# Design review: a nanobody against an HTH arsR-type domain-containing protein

Target sequence: MSEVRYKDLGETLFVKMLGYSPKLRILDIFLDNPYFDFSKSEIVRELGVSKQTFYKNFKDLEELGIVKPTRNIGRATMYRINAEHPLVKRLNEIVNEVSLQIAEQEAEKMRVPAKT

Starting nanobody sequence: QVQLVESGGGLVQAGGSLRLSCAASGRTFSIYPMGWFRQAPGKEREFVAAIMRSGSFAYYADSVKGRFTISRDNAKNTVYLQMNSLKPEDTAVYYCAAGIRLLADVVDPNEYDYWGQGTQVTVSS

Predicted structure:
Amino acid sequence: MSEVRYKDLGETLFVKMLGYSPKLRILDIFLDNPYFDFSKSEIVRELGVSKQTFYKNFKDLEELGIVKPTRNIGRATMYRINAEHPLVKRLNEIVNEVSLQIAEQEAEKMRVPAKT
Amino acid sequence: QVQLVESGGGLVQAGGSLRLSCAASGRTFSIYPMGWFRQAPGKEREFVAAIMRSGSFAYYADSVKGRFTISRDNAKNTVYLQMNSLKPEDTAVYYCAAGIRLLADVVDPNEYDYWGQGTQVTVSS
């Protein structure tokens, strides 16, 4: 088994900042992968949660329009983040700003003293 | 400011394979979505592939899909591009790039904040 990855959800800024609830873990997959659509079964498999837990939490995201259906592949409906949703826009801004602050802090720690 | 250094380019015959590497400085490599771009003489820089921060999902340009594979090893701070079934049309300088934020358009080079200096790939017919 590989070392802890994004799908163990201790590694992304989003869940680190906001928590590891099933709803936030589902949302994090969509926010981190805006160019992909996913079936419900793919997300369940990725997160390793029960179908009951997944369905309860996913229903809210779909009903609020935070994720939207894109296409059908066989019997599966595929879903993607709704980039135009006001909550999604604000979450992107927050994650982007915090990521930038972390990158700036690391640059300061690595700064070479020869600077004039 | 993460520094990116590409390696693994060279001359190869059509149908051959090359593996490009991109080594990144710093300790928080896992916060950077990573991409590969290429630029042939007289052409604009074009998107090749991108891999998101977790490494679980990747995106490819149609022209390389099925032939190229992007991967990342966060423990080694490295992104790879395995290039198989190379064609003369793949000849270009290949650049590694990193974003600092969630990418709104993975194919847009302006979405990436840090760039390597490039490595030449030449595919002879």

The target is an HTH arsR-type domain-containing protein. At the start, the binder's CDR2 lies against target Asp32, Asn33, Phe36 and Phe38. Its CDR3 meets target Leu31 and Tyr35, along with the helical stretch from Asn92 to Leu100.

All structures and binding outcomes here are computed predictions, not measurements. Numbering is sequential along each chain and follows no antibody scheme.

## 1. Tyr32Arg and Leu103Arg

Once Tyr32Arg and Leu103Arg are introduced, the predicted interaction weakens. Binder Tyr32 in CDR1 has no stable contact, and Leu103 in CDR3 only grazes target Pro34. The variant cannot be placed reliably, so neither arginine can be singled out, and the starting design stays.

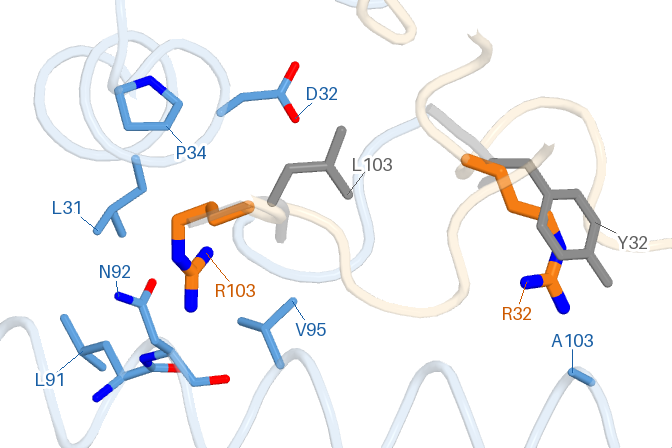
Leu103Arg and Tyr32Arg are overlaid on the earlier pose, with old side chains gray, new ones orange, and target residues including Leu31, Pro34 and Asn92 blue. Each close-up shows one of several predicted models, with close polar atoms joined by dashes; the discussion ignores those that don't recur across predictions.

## 2. Met52Lys and Leu103Met

In a word, the prediction for Met52Lys with Leu103Met is better. In CDR2, Met52 rests on target Asn33, whereas Lys52 forms a salt bridge with target Asp32 and hydrogen-bonds to its backbone. Met103 settles against target Leu31, Pro34, Val88 and Asn92, a largely nonpolar patch that its flexible chain may reach more easily than branched leucine.

The pose also shifts: binder Arg27 reaches target Ile102 and Glu106, close to the like charge of Lys109, and binder Arg53 loses its salt bridge to Asp32. Either mutation could account for the gain, and both are carried forward.

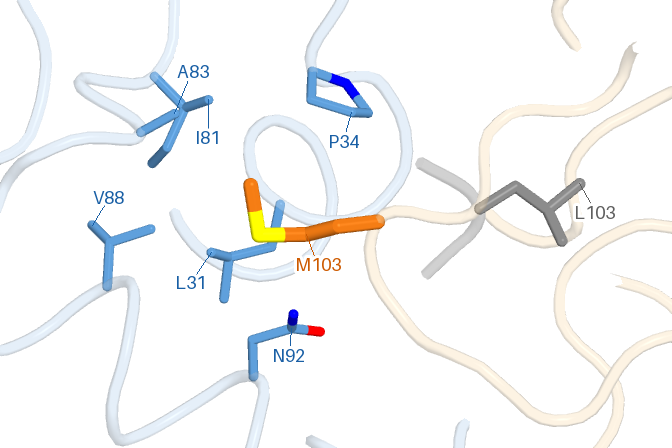
Leu103Met is shown near target Leu31, Pro34, Val88 and Asn92, with the old binder laid onto the new pose.

## 3. Phe29Lys

For Phe29Lys, the computed call is far worse. Phe29 in CDR1 lies against target Leu13, Lys16 and Ile102 and shares a backbone hydrogen bond with Leu13. The variant has no dependable pose, but a positive charge plausibly suits neither the hydrophobic residues nor the neighboring lysine. Phe29 stays.

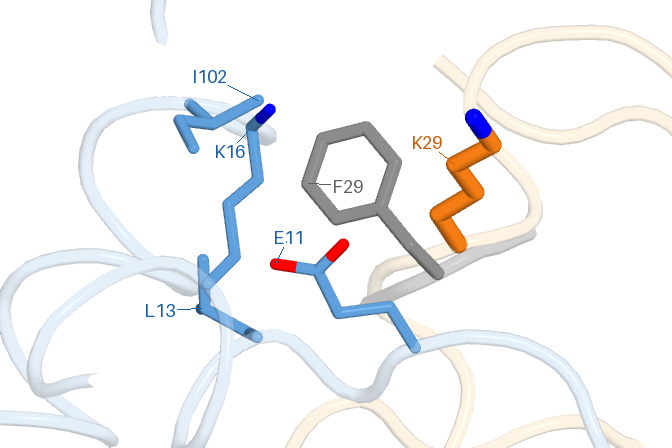
Phe29Lys is shown with target Glu11, Leu13, Lys16 and Ile102.

## 4. Leu102Tyr

The Leu102Tyr variant is predicted to bind far less strongly than the best design so far. Leu102 in CDR3 sits among target Leu31, Asp32 and Val95, with its backbone hydrogen-bonded to target Asn96. Tyrosine may be too bulky for this space, although the variant's placement is too uncertain to confirm that. Leucine is retained.

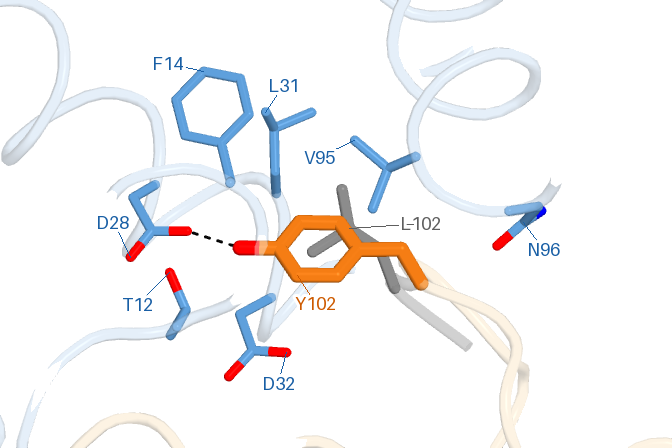
Leu102Tyr is shown with target residues including Leu31, Asp32, Val95 and Asn96.

## 5. Ser54Thr and Leu102Tyr

With Ser54Thr and Leu102Tyr in place, the modeled interaction weakens. Ser54 in CDR2 touches target Tyr6 and hydrogen-bonds to target Asp32, while Leu102 occupies the space just described. No trustworthy pose emerges for the pair. The loss is milder than with tyrosine alone, which suggests that tyrosine is the liability. Neither mutation is kept.

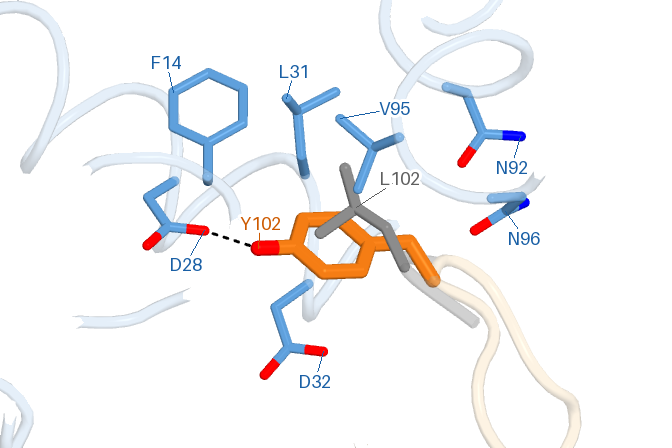
Leu102Tyr from this pair appears with target residues including Leu31, Asn92, Val95 and Asn96.

## 6. Pro33Ser

Summed up in a word, the forecast for Pro33Ser is better. Neither residue at this CDR1 position holds a stable target contact, so direct contacts do not explain the gain. Removing proline's backbone constraint may let the loop settle differently.

The pose does move. Binder Thr28 takes over the packing on target Ile102 and Glu106 from binder Arg27, whose backbone now hydrogen-bonds to Glu106, and binder Phe29 stops packing against target Leu13. Ser33 is carried forward.

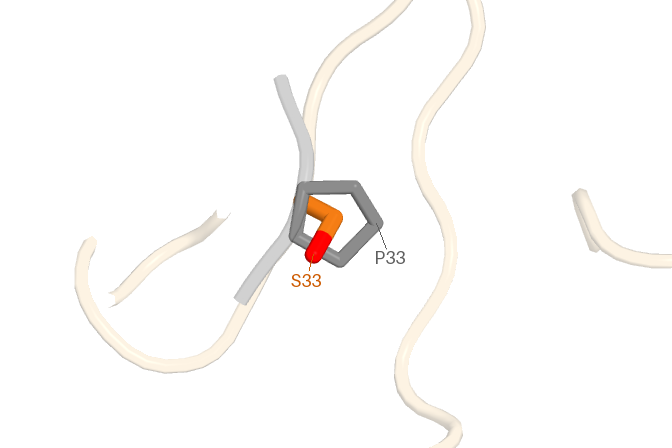
Pro33Ser is shown with no target residue close enough to draw.

## 7. Ser54Thr and Ser56Gly

The predicted verdict on Ser54Thr with Ser56Gly is better. Thr54 keeps serine's contacts with target Tyr6 and Asp32, adds packing against target Asp28, and hydrogen-bonds to target Asn33. Nearby in CDR2, Ser56 leans on target Arg5, whereas Gly56 makes backbone-to-backbone hydrogen bonds with target Ser2 and Val4. Framework Arg72 of the binder also meets target Leu9.

Threonine's methyl may fill a small gap while glycine lets the backbones approach. Both are carried forward, with their shares of the gain unresolved.

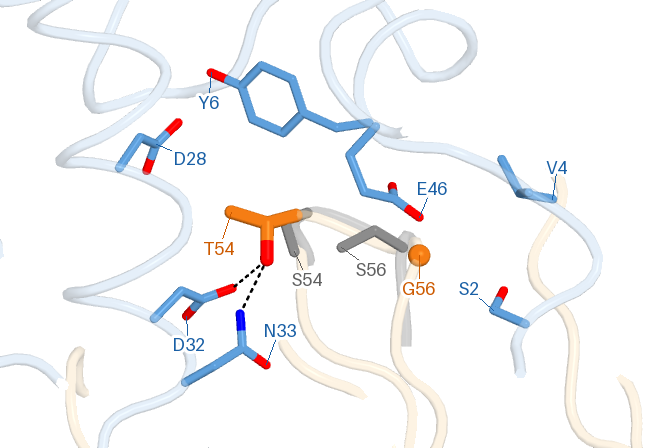
Ser54Thr and Ser56Gly are shown with target residues including Ser2, Val4, Tyr6, Asp28, Asp32 and Asn33.

## 8. Thr54Trp

The Thr54Trp variant is expected to bind much less strongly than the best design so far. Thr54 fits among target Tyr6, Asp28 and Asp32 and hydrogen-bonds to Asp32 and Asn33. The variant cannot be positioned with confidence. Tryptophan lacks the hydroxyl and probably overfills a site that accepts serine and threonine. Thr54 stays.

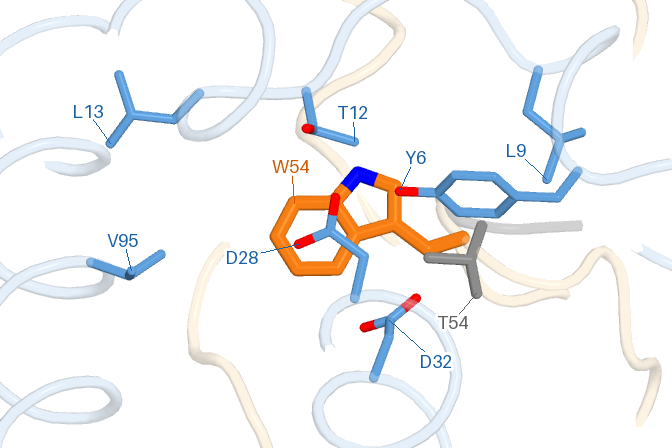
Thr54Trp is shown with target residues including Tyr6, Leu9, Asp28 and Asp32.

## 9. Arg27His and Asp105Ile

Once Arg27His and Asp105Ile are made, predicted binding weakens sharply. In CDR1, Arg27's backbone hydrogen bond to target Glu106 gives way to a glancing contact. In CDR3, Ile105 rests on target Tyr35 as aspartate does. Binder Leu102 gains target Asn92, but binder Met103 loses target Leu31 and Val88. Disturbance of either loop could explain the drop, and both mutations are discarded.

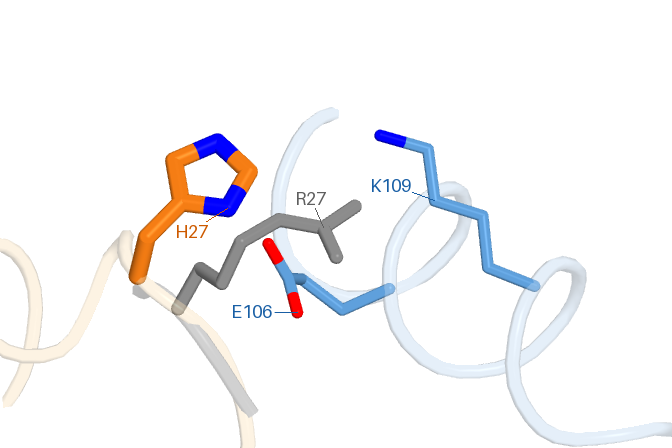
Arg27His is shown with target Glu106 and Lys109.

## 10. Arg27Trp and Phe57Trp

The one-word prediction for Arg27Trp with Phe57Trp is worse. Trp27 lies on target Met110 instead of bonding to target Glu106, which now hydrogen-bonds to binder Thr28. Thr28 in turn loses target Ile102. In CDR2, Trp57 keeps phenylalanine's contacts with target Phe36, Phe38, Glu42 and Glu46 and adds Met1 and Ile29. These broader contacts do not explain the decline. Neither tryptophan is kept.

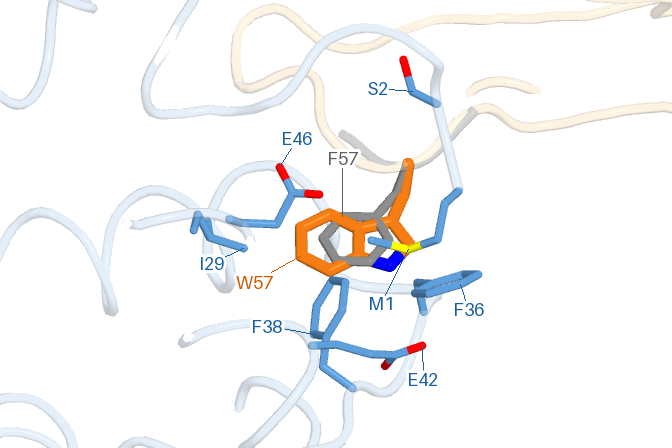
Phe57Trp is shown with target residues including Met1, Ile29, Phe36, Phe38, Glu42 and Glu46.

## 11. Ile31Val and Ser33Thr

For Ile31Val with Ser33Thr, the computed call is far worse. Ile31 in CDR1 spans target Leu13 and Ile102, while the shorter valine only brushes Leu13. Thr33 lacks serine's by now faint contact with target Asp32. Binder Arg27 also loses its bond to target Glu106, and binder Arg72 leaves target Leu9. Lost hydrophobic packing is a plausible cause, but threonine could also distort the loop. Both are dropped.

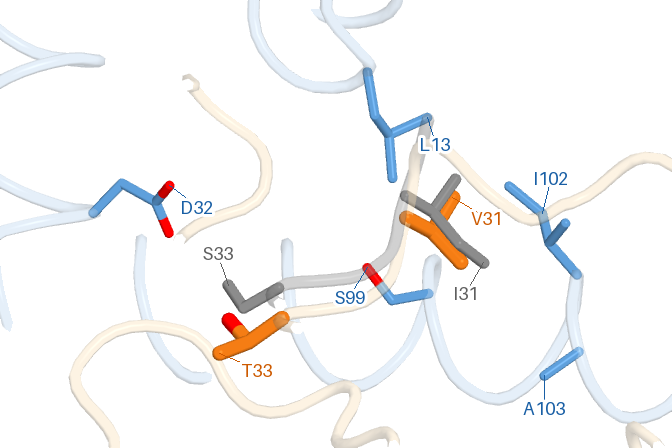
Ile31Val and Ser33Thr are shown with target Leu13, Asp32, Ser99, Ile102 and Ala103.

## 12. Gly55Pro

The Gly55Pro variant is modeled as binding less strongly than the best design so far. Gly55 in CDR2 skims target Val4 and Leu9, whereas proline presses against Tyr6 and Leu9. Binder Arg53 gains packing on target Asp32, binder Phe57 trades target Phe36 for Ile29 and Asn33, and binder Arg72 loses Leu9. Proline's rigid backbone may cost more than the new contacts return. Gly55 stays.

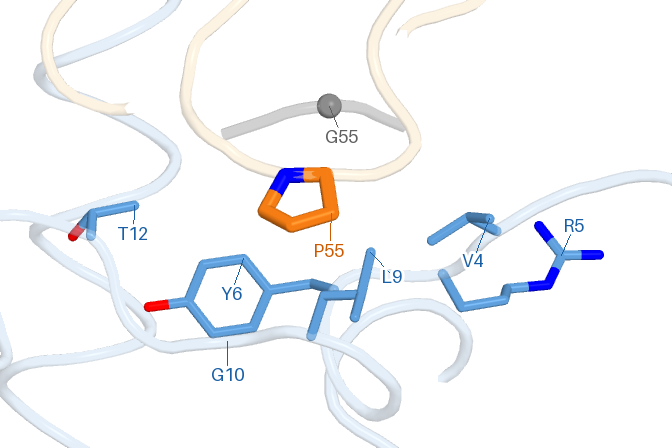
Gly55Pro is shown with target residues including Val4, Tyr6 and Leu9.

## 13. Arg53Glu and Gly56Leu

With Arg53Glu and Gly56Leu introduced, the predicted interaction weakens greatly. In the best design so far, binder Arg53 again forms a salt bridge with target Asp32. Glu53 contacts target Thr12 and Leu13 but puts a negative charge near that aspartate. Leu56 meets target Ile29 and Glu46 at the expense of glycine's backbone bonds, and binder Thr54 and Ile31 also lose contacts. Charge repulsion and lost backbone pairing may both contribute. Neither mutation is kept.

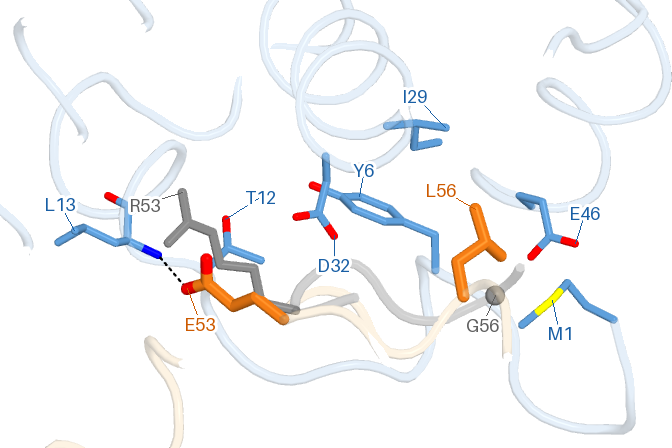
Gly56Leu and Arg53Glu are shown with target residues including Thr12, Leu13, Ile29, Asp32 and Glu46.

## 14. Arg101Lys

In a word, the predicted effect of Arg101Lys is neutral. Arg101 in CDR3 lies against target Asn96, which lysine hardly reaches. This suggests that the packing contributes little, though the value of the shared positive charge remains untested. Arg101 stays.

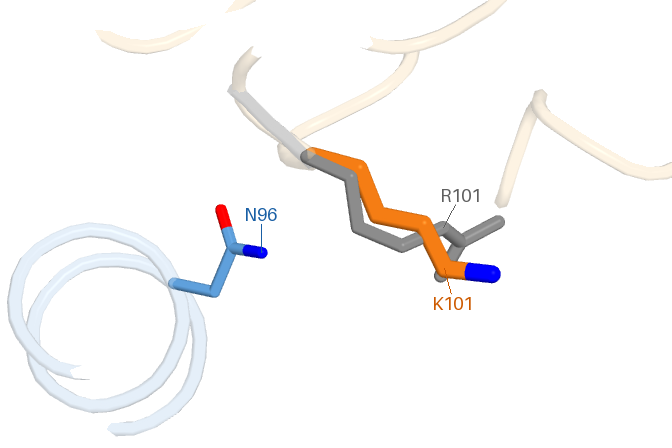
Arg101Lys is shown with target Asn96.

## 15. Ile31Tyr and Leu102Asn

The modeled verdict on Ile31Tyr with Leu102Asn is far worse. Binder Tyr31 keeps target Leu13 and Ile102 and adds Thr12. Binder Asn102 retains the backbone bond to target Asn96 and hydrogen-bonds to Asn92, but gives up leucine's packing on target Leu31, Asp32 and Val95.

Binder Met103 loses target Leu31 and Pro34, and binder Ile100 loses target Leu100 while gaining a backbone bond to Ser99. New polar bonds seem a poor exchange for this packing, although Tyr31 may share the blame. Both are discarded.

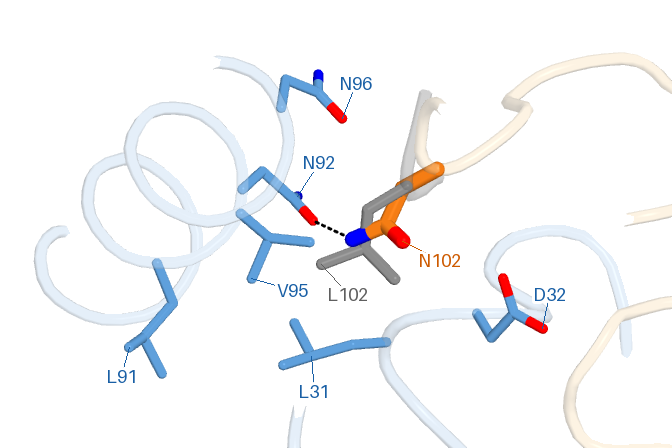
Leu102Asn is shown with target residues including Leu31, Asn92, Val95 and Asn96.

## 16. Gly26Phe and Ile51Val

The variant with Gly26Phe and Ile51Val is predicted to bind about as strongly as the best design so far. CDR1 position 26 only grazes target Glu106 with either residue, and Val51 in CDR2 loses a marginal contact with target Ser2. Binder Arg27, Thr28 and Tyr32 gain contacts with Glu106, with no evident net benefit. Neither mutation is adopted.

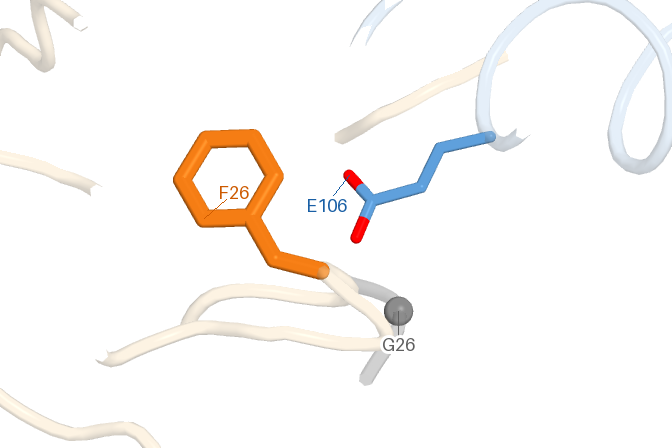
Gly26Phe is shown with target Glu106.

## 17. Ile100Leu

Once Ile100Leu is introduced, the predicted interaction is essentially unaltered. Both isomers at this CDR3 position rest on target Ser99 and Leu100, and leucine also reaches target Ala103. This helical surface appears to accept either shape. Ile100 stays.

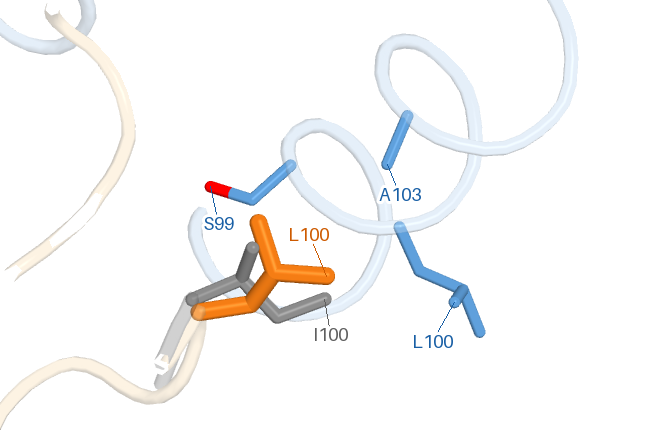
Ile100Leu is shown with target Ser99, Leu100 and Ala103.

## The best design overall

The best design comes from step 7 and carries Pro33Ser, Met52Lys, Ser54Thr, Ser56Gly and Leu103Met. It is predicted to bind far better than the starting nanobody, with moderate confidence in the modeled interface.

Final sequence: QVQLVESGGGLVQAGGSLRLSCAASGRTFSIYSMGWFRQAPGKEREFVAAIKRTGGFAYYADSVKGRFTISRDNAKNTVYLQMNSLKPEDTAVYYCAAGIRLMADVVDPNEYDYWGQGTQVTVSS

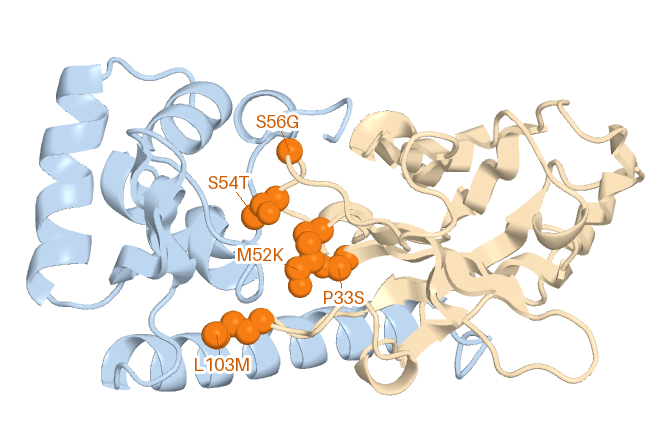
The whole final complex shows the target in pale blue and the binder in pale orange, with side chains that differ from the start as orange spheres.

## What this target wants from a binder

The predictions favor a CDR2 organized around target Asp32, with positive side chains at binder positions 52 and 53 and a small hydroxyl-bearing threonine at 54. In the final model, Arg53 supplies the salt bridge and Lys52 bonds to the aspartate's backbone. Glycine is favored at binder 55 and 56, the latter pairing with the target's N-terminal backbone, while binder Phe57 covers target Phe36 and Phe38.

In CDR3, the models favor nonpolar side chains: leucine at 102 against target Leu31 and Val95, and methionine at 103 against target Leu31, Pro34, Ala83 and Val88. Binder positions 100 and 101 tolerate conservative swaps. In CDR1, the favored design has serine in place of proline at 33, and Ile31 bridging target Leu13 and Ile102.

The predictions argue against lysine at binder 29, tryptophan at 54, proline at 55 and tyrosine at 102. Paired mutations also cast doubt, less directly, on valine at 31, glutamate at 53, leucine at 56, asparagine at 102 and arginine at 103. Added contacts alone do not reliably improve predicted binding, and the favored designs preserve both the polar network at target Asp32 and the hydrophobic packing beside it.